# Changing a nanobody against an archaeal 6-pyruvoyl tetrahydropterin synthase family protein

Target sequence: MYLSIDGWKSNFTFSAGHMIPAHKKCSRLHGHTYAVHARVHGEQDKSGMIVDFAVVKDAMRKIVDELDHRVLLPKKGVVKEKNEVTIIEDGKRYVFPETDVVLIDVPSLTAENLAKYVLEKICKEIKNENISEIEIGISEGWGQDAWVSKRL

Starting nanobody, numbered sequentially along the chain: QVQLQESGGGLVQAGDSLRLSCAASGRISSSDWMGWFRQAPGKEREFVAASVDAELYADSVKGRFTISRNNAKNTVYLQMNSLKPEDTAVYYCVAFRFTGRMTTAEVEANGYWGQGTQVTVSS

The two are predicted to dock like this:
């Protein structure tokens, strides 16, 4: 059995800016409205229900709120100085207030890498012996979703 | 009291699609459990899918079935795609007034049940 959460329908959305290094158009600062989707798998015992819906939704809300209205940057390749974050991308210098930035330990802020980051964060928040697998999907507005999964 | 009326069953071929509907009469809120169980001949009744404040699915229907809900009409829908002969069963709509943590076993034991609609998938 699995619990499915559609981030668009359930309002697990956030708006964020990013840039993708060494890509033509995507190396420019741009943004998306993202949706976070989840599928939580587990065994159904005699009692049924594998996961408390509130626990999963609370974990998703926390992560969405941390990312919302931020500039998402790779943790590596930035310089932090005087409450500012500086990145040089494609010969251009960008400077942001530190409080506007979330530094994420991924090579680049693709939808797949963001999904991996979110998956890792959710796995830390949800500790339940009945869960066998968690899938996380990230949508960048209208289009393809990126999905990643982890067996527990 | 809640009464449930299923519709949309029938005979189809493998690979076809069907859409089941279940309309509830009586008081059912958007946070109450509405969903589907099925029973194949000679088999135990099994959970298929439910809509509560999220969607719940059996693993056997992953990627093929989608549940949706129109709260204004107190109606739940089951879109069944890529149907297989093993999907042949009587499909029952079930509703349960959800007031907190519950299980599919509790819904099965204490829910309001429709009369069922036959789905037959020929190879």
């Amino acid at each position: 059995m699995y619990l499915s959460i559609d981030g668009w329908k359930s309002n697990f959305t956030f708006s964020a800016g990013h840039m993708i290094p060494a890509h033509k158009k995507c190396s420019r600062l741009h943004g998306h409205t993202y949706a976070v989707h989840a599928r939580v798998h587990g065994e159904q015992d005699k009692s049924g229900m594998i996961v408390d819906f509130a626990v999963v939704k609370d974990a998703m809300r926390k992560i969405v709120d941390e990312l919302d209205h931020r500039v998402l940057l790779p943790k590596k390749g930035v310089v932090k100085e005087k409450n500012e974050v500086t990145i040089i991308e494609d010969g251009k210098r960008y400077v942001f207030p530190e409080t506007d930035v979330v530094l994420i330990d991924v090579p680049s802020l693709t939808a797949e890498n963001l999904a991996k980051y979110v998956l890792e964060k959710i796995c830390k928040e949800i500790k339940n012996e009945n869960i066998s697998e968690i899938e996380i999907g990230i949508s960048e507005g209208w289009g393809q979703d990126a999905w990643v999964s982890k067996r527990l | 009291q809640v009464q449930l009326q299923e519709s949309g069953g029938g005979l189809v071929q493998a690979g076809d699609s069907l859409r089941l509907s279940c309309a509830a009469s009586g008081r059912i809120s958007s946070s109450d459990w509405m969903g589907w169980f099925r029973q194949a001949p000679g088999k135990e009744r099994e959970f298929v899918a439910a809509s509560v404040d999220a969607e719940l699915y059996a693993d056997s229907v992953k990627g093929r079935f989608t549940i949706s809900r129109n709260n204004a009409k107190n109606t739940v829908y089951l879109q069944m795609n890529s149907l297989k002969p093993e999907d042949t069963a009587v499909y029952y709509c079930v509703a349960f007034r959800f007031t907190g943590r519950m299980t599919t076993a509790e819904v099965e034991a204490n829910g309001y049940w429709g009369q069922g609609t036959q789905v037959t998938v020929s190879s």

All structures and binding outcomes here are computer predictions, and none was measured in the laboratory.

## Design 1: M102Q

Met102, in the nanobody's CDR3, only grazed the target's Met49. Given M102Q, the variant was expected to bind about as well as the running best, which at this point was the starting sequence.

Gln102 formed a main-chain hydrogen bond with the backbone of the target's Ile50, and the nanobody's Leu56 picked up a contact with the target's Phe53. Neither brought a net benefit, suggesting that little depended on this side chain. The change was not kept.

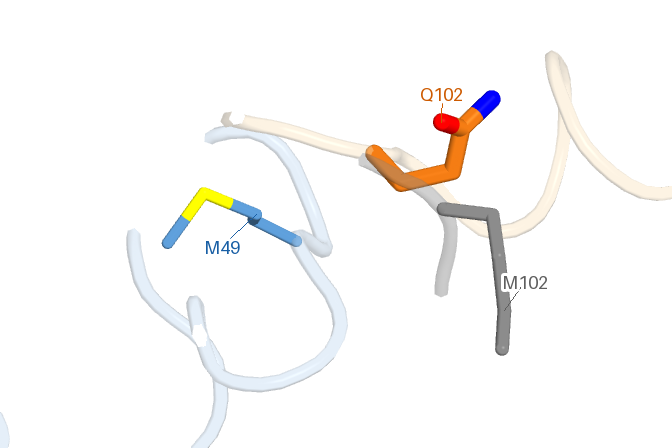
M102Q beside the target's Met49, with the old side chain in gray, the new one in orange and target residues in blue. Each close-up shows one of several predicted models, with close polar atoms joined by dashes; the text follows the consensus of the predictions, so the two can differ.

## Design 2: A54G and L56I

Both changes fell in CDR2. Ala54 brushed the target's Leu3, Ser4, Ile5 and Lys57, while Leu56 rested against the target's Met1 and Leu3. The pair was predicted to bind more loosely than the running best.

The variant could not be placed reliably on the target, leaving no new contacts to interpret. Glycine removes a methyl group and frees the backbone, and isoleucine branches closer to the main chain than leucine does. Either could have disturbed the fit, and both were dropped.

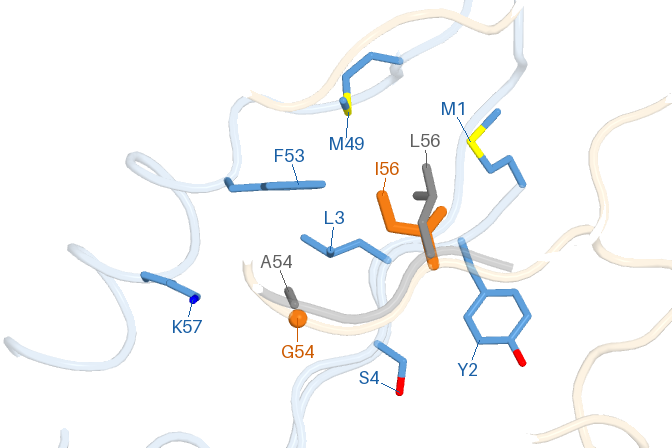
A54G and L56I laid onto the earlier design's pose, near the target's Met1, Leu3, Ser4, Phe53 and Lys57.

## Design 3: R101K

Arg101, in CDR3, had no consistent contact with the target. Predicted affinity after R101K stood above that of the running best.

Lys101 lay against the target's Met49. The positive charge was preserved, so the gain may have come from shape: lysine lacks the broad guanidinium group, and its aliphatic stem can settle along a methionine. This became the running best.

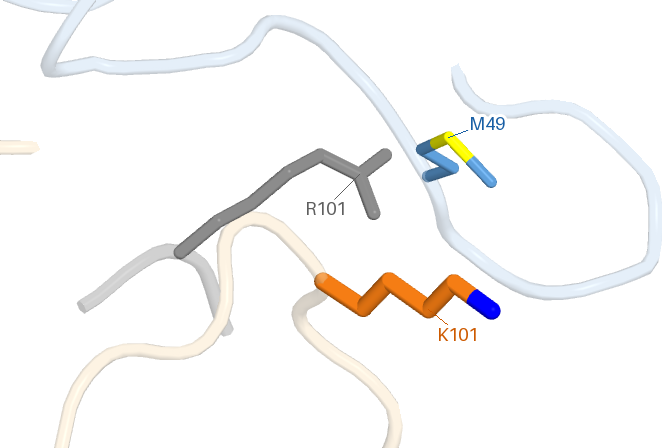
R101K by the target's Met49, with the old binder laid onto the new pose.

## Design 4: Y57W

Tyr57, in CDR2, leaned on the target's Tyr2 and shared a backbone hydrogen bond with it, in the manner of paired β-strands. With Y57W, the variant was expected to fall short of the running best in binding.

No dependable pose emerged, so the contacts offered no explanation. The larger indole may have been hard to accommodate in the loop as it then stood. Tyr57 stayed.

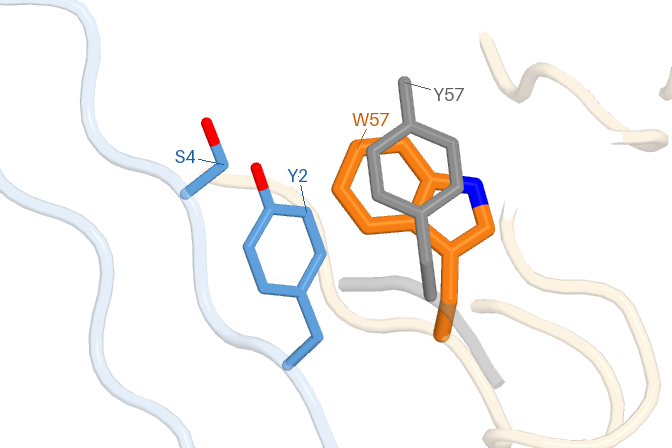
Y57W next to the target's Tyr2 and Ser4.

## Design 5: D53Y and L56Y

In CDR2, Asp53 formed a salt bridge with the target's Lys57 and a backbone hydrogen bond to its Ser10. Leu56 sat on the target's Met1 and Leu3. The double tyrosine variant was modelled as a far looser binder than the running best.

Its position on the target was uncertain. Tyrosine cannot replace the charge of Asp53, and a rigid ring may fit poorly in the space that held Leu56, but their effects could not be separated. Neither was kept.

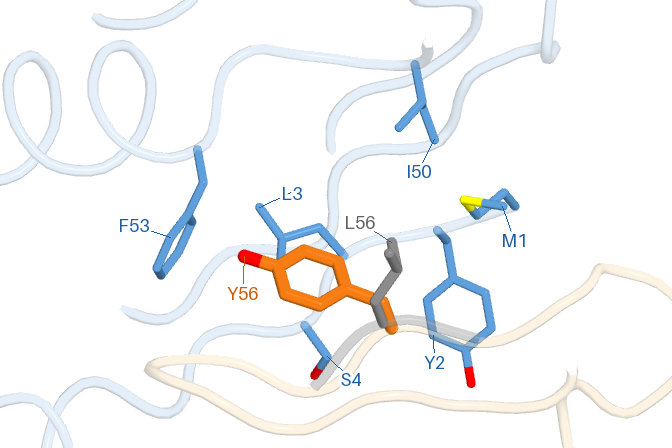
L56Y laid onto the earlier design's pose, among the target's Met1, Tyr2, Leu3, Ser4, Ile50 and Phe53.

## Design 6: D59E and T104L

Asp59, in CDR2, hydrogen-bonded to the backbone of the target's Met1. Thr104, in CDR3, made no persistent contact in the running best. After these changes, computed affinity rose above that of the running best.

Glu59 kept the backbone bond, lay against the target's Met1 and His41, and added a hydrogen bond to His41. Leu104 lightly touched the target's Met1, Gln44, Ser47 and Gly48. The nanobody's Tyr57 gained contact with the target's Ser4, and framework Lys62 met the target's His41 while nearing the like-charged Arg39. The bond from Asp53 to the target's Ser10 was lost, as was a contact between CDR3 Phe98 and the target's Phe53.

Glutamate's longer reach is an attractive explanation, although Leu104 may have contributed too. Both were carried forward.

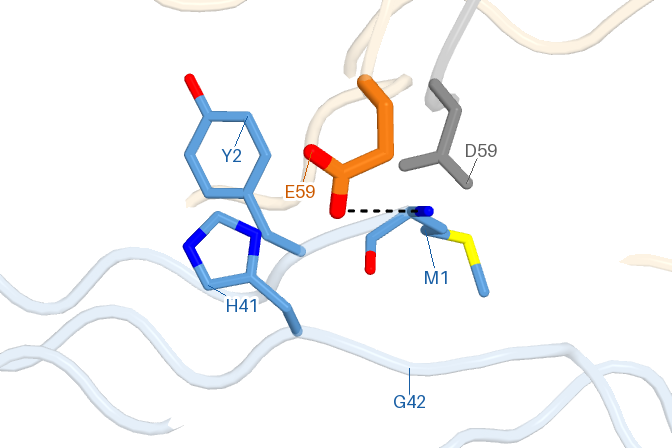
D59E with the target's Met1, Tyr2, His41 and Gly42.

## Design 7: A58G and T103D

Ala58, in CDR2, skimmed the target's Met1 and Tyr2, and Thr103, in CDR3, rested on the target's Ser47. Given both changes, the variant was expected to roughly equal the running best in binding.

Gly58 and Asp103 reproduced the old contacts. The methyl group at 58 apparently did little, and the new carboxylate found no charged partner. The running best was unchanged.

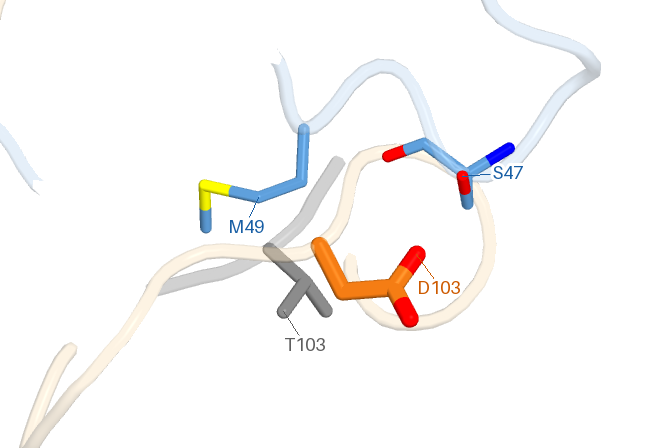
T103D near the target's Ser47 and Met49.

## Design 8: A54L

In the running best, Ala54 of CDR2 touched the target's Phe53. The leucine variant was predicted to bind more tightly than that design.

Leu54 reached the target's Leu3 and Ile5, on a strand, as well as its Phe53 and Lys57, in a helix. The nanobody's Lys101 also gained contact with the target's Ser47. Leucine probably filled a largely hydrophobic space between strand and helix that alanine was too short to occupy. A54L joined the running best.

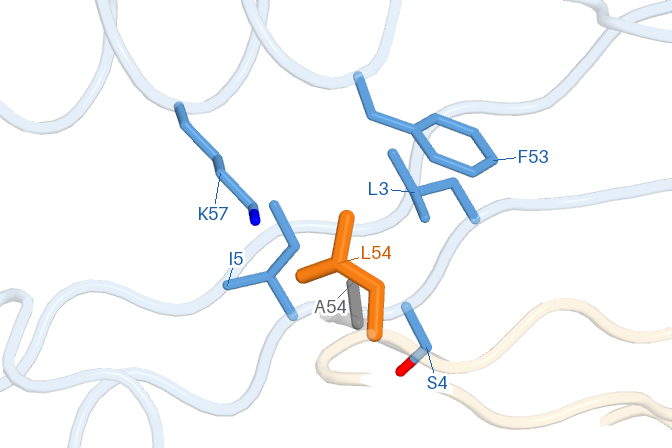
A54L among the target's Leu3, Ser4, Ile5, Phe53 and Lys57.

## Design 9: L54Y and E59S

Leu54 was nestled among the target's Leu3, Ile5, Phe53 and Lys57. Glu59 touched and hydrogen-bonded to the target's Met1 and His41. Modelled affinity after L54Y and E59S stood below that of the running best.

Tyr54 held on to Leu3 and Phe53 but lost Ile5 and Lys57, while Ser59 retained only the bond to the Met1 backbone. A flat ring seemed to fill the space less well than leucine, and serine was presumably too short to reach His41. Either loss could account for the result, and both changes were discarded.

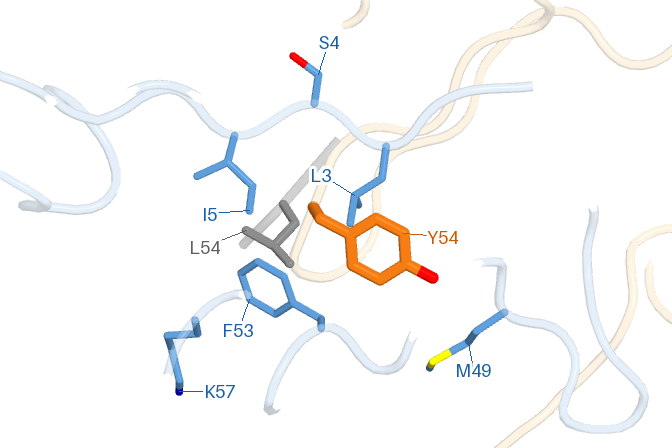
L54Y with the target's Leu3, Ser4, Ile5, Met49, Phe53 and Lys57.

## Design 10: L56E and Y57F

Leu56 covered the target's Met1 and Leu3. Its neighbor Tyr57 paired with the backbone of the target's Tyr2 and touched both that residue and Ser4. With the two changes, the variant was expected to fall far short of the running best in binding.

The prediction did not settle on a trustworthy pose. Glutamate at 56 would put a charge against hydrophobic side chains, which is usually costly, whereas phenylalanine at 57 removes only a hydroxyl. The pair was set aside.

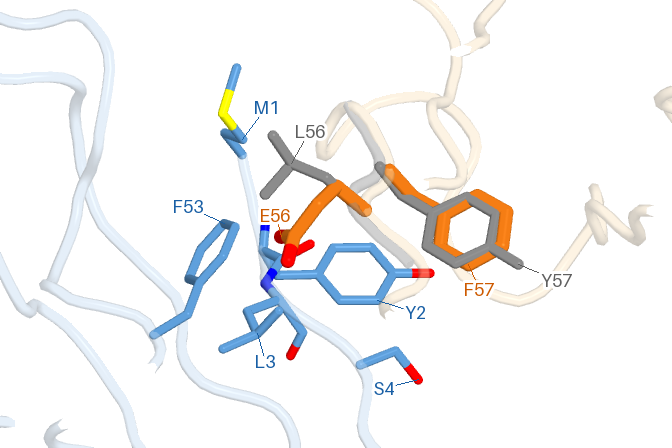
L56E and Y57F laid onto the earlier design's pose, by the target's Met1, Tyr2, Leu3, Ser4 and Phe53.

## Design 11: Y57F

Here Tyr57, with the same contacts to the target's Tyr2 and Ser4, was changed alone. Predicted binding was about on par with the running best.

Phe57 preserved the backbone bond and both contacts, so the hydroxyl appeared dispensable. This also pointed to L56E as the main cause of the previous design's large drop. The running best kept its tyrosine.

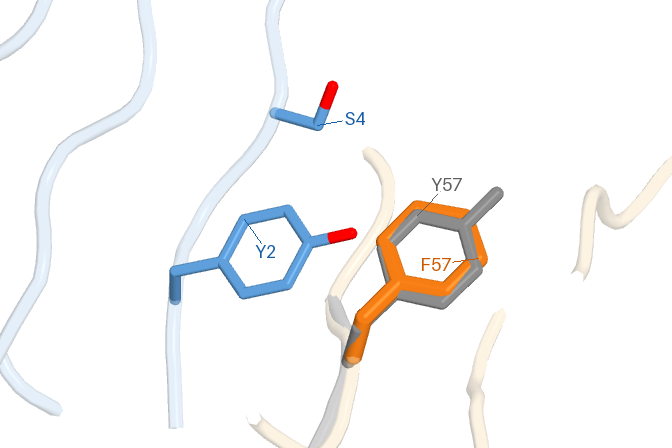
Y57F alongside the target's Tyr2 and Ser4.

## Design 12: V52G and Y57W

Val52, in CDR2, had no stable contact with the target in the running best, and Tyr57 still lay against the target's Tyr2 and Ser4. Computed affinity after V52G and Y57W exceeded that of the running best.

Gly52 made no consistent contact either. Trp57 kept the backbone bond and the packing with Tyr2, but not the contact with Ser4. The nanobody's Phe98 returned to the target's Phe53, while Glu59 stopped packing against the target's His41 and Lys101 left the target's Ser47.

These shifts do not readily explain the gain, especially as Y57W alone had been unfavorable in design 4. Glycine may have given the loop room or flexibility to accommodate the indole, but D59E, T104L and A54L had also arrived since then. Both changes were carried forward.

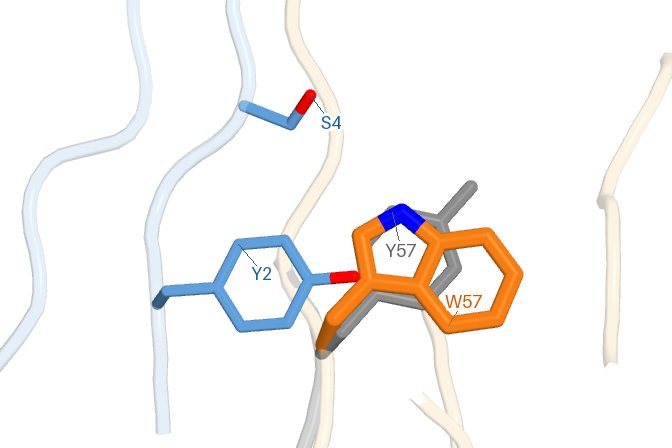
Y57W against the target's Tyr2 and Ser4.

## Design 13: L56W and T103P

By now Leu56 lay between the target's Leu3 and Met49, and Thr103 touched the target's Lys46. Given L56W and T103P, the variant was expected to bind far less well than the running best.

Trp56 exchanged leucine's partners for the target's Met1, Ile50 and Phe53, and Pro103 moved to Met1. The nanobody's Met102 gained contacts with the target's Met1 and Gln44, plus a backbone hydrogen bond with its Gly48. The new contacts probably reflected a less favorable arrangement, forced by tryptophan's bulk, proline's constrained backbone, or both. Neither change was retained.

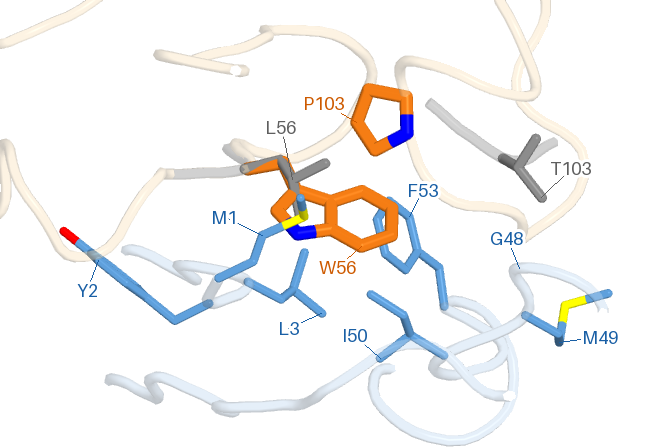
L56W and T103P with the target's Met1, Tyr2, Leu3, Gly48, Met49, Ile50 and Phe53.

## Design 14: W57Y and E59D

These changes restored two starting residues. Trp57 had been paired with the target's Tyr2, while Glu59 touched the target's Met1 and hydrogen-bonded to its His41. The variant was modelled as a looser binder than the running best.

Tyr57 kept the pairing and regained Ser4, and the nanobody's Glu55 formed a salt bridge with the target's Lys9. Asp59 touched Met1 and bonded to its backbone, but no longer reached His41. That loss fitted the pattern of designs 6 and 9, although the smaller ring at 57 may also have mattered. Trp57 and Glu59 stayed.

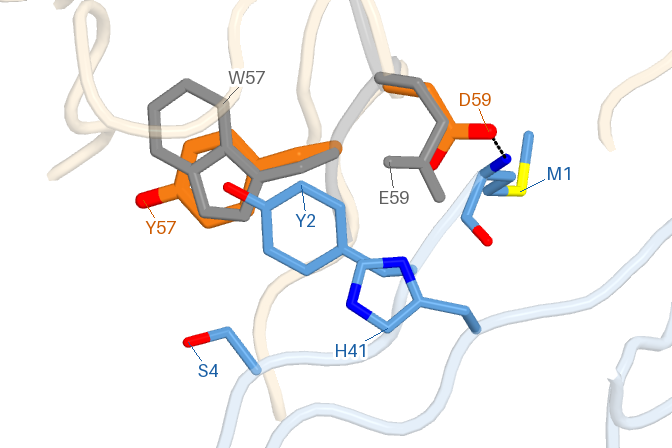
W57Y and E59D near the target's Met1, Tyr2, Ser4 and His41.

## Design 15: D53R

The nanobody's Asp53 still held its salt bridge to the target's Lys57. Predicted affinity after D53R stood far below that of the running best.

Arg53 lay against the target's Phe53, with its positive charge close to Lys57. Turning an attraction into a repulsion was the likely cause, and loss of the same bridge may have contributed in design 5. Asp53 was retained.

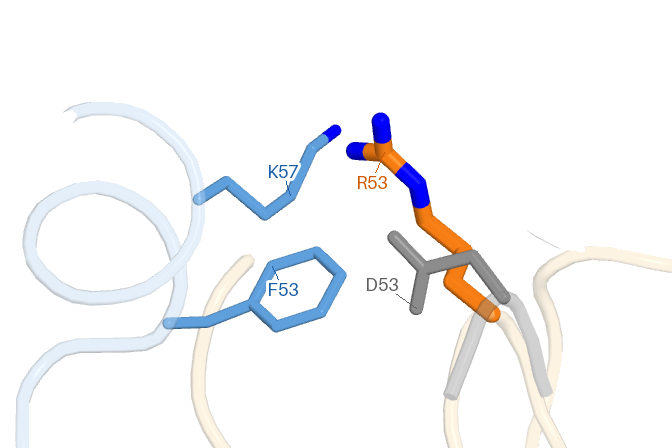
D53R beside the target's Phe53 and Lys57.

## The final design and what the target favors

The best overall was design 12, which carried V52G, A54L, Y57W, D59E, R101K and T104L and was predicted, in a confident pose, to bind far better than the starting nanobody.

Final sequence: QVQLQESGGGLVQAGDSLRLSCAASGRISSSDWMGWFRQAPGKEREFVAASGDLELWAESVKGRFTISRNNAKNTVYLQMNSLKPEDTAVYYCVAFRFTGKMTLAEVEANGYWGQGTQVTVSS

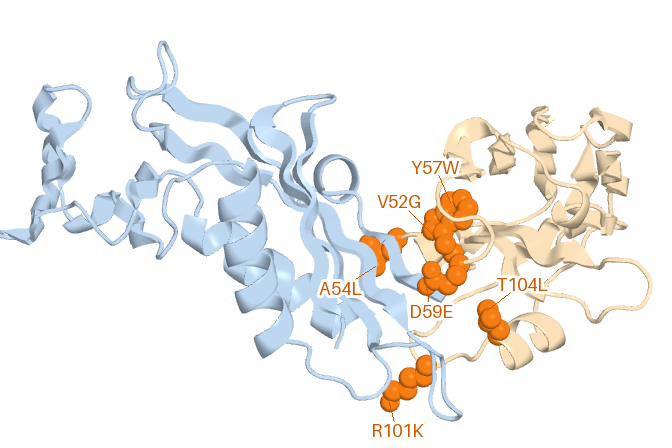
The final complex, with the target in pale blue, the nanobody in pale orange and side chains that differ from the start as orange spheres.

The predictions favored an interface carried by CDR2, with the backbones of Glu55 and Trp57 paired to Ser4 and Tyr2 on the target's N-terminal strand. They favored an acid at nanobody position 53 facing the target's Lys57, leucine at 54 between the target's strand and helix, and leucine at 56 over the target's Leu3. Position 57 suited an aromatic ring: phenylalanine matched tyrosine, while tryptophan appeared in an improved design only alongside Gly52 and the other accumulated changes. At 59, glutamate reached the target's His41 where shorter residues did not, though it was never tested alone.

Around this core, the nanobody's Trp33 and Phe98 met the target's Phe53, Lys62 formed a salt bridge with the target's Glu135, and Leu104 lay against the target's Met1, Gln44 and Met49. Lysine was preferred to arginine at 101, although it made no steady contact in the final complex. The changes tried at 58 and 102, and aspartate at 103, made little difference.

The predictions argued most clearly against a positive charge at nanobody position 53 and a negative one at 56. They also suggested caution with aromatic rings at 53, 54 or 56, glycine at 54, isoleucine at 56 and proline at 103, each of which was seen only in an unfavorable pair of changes.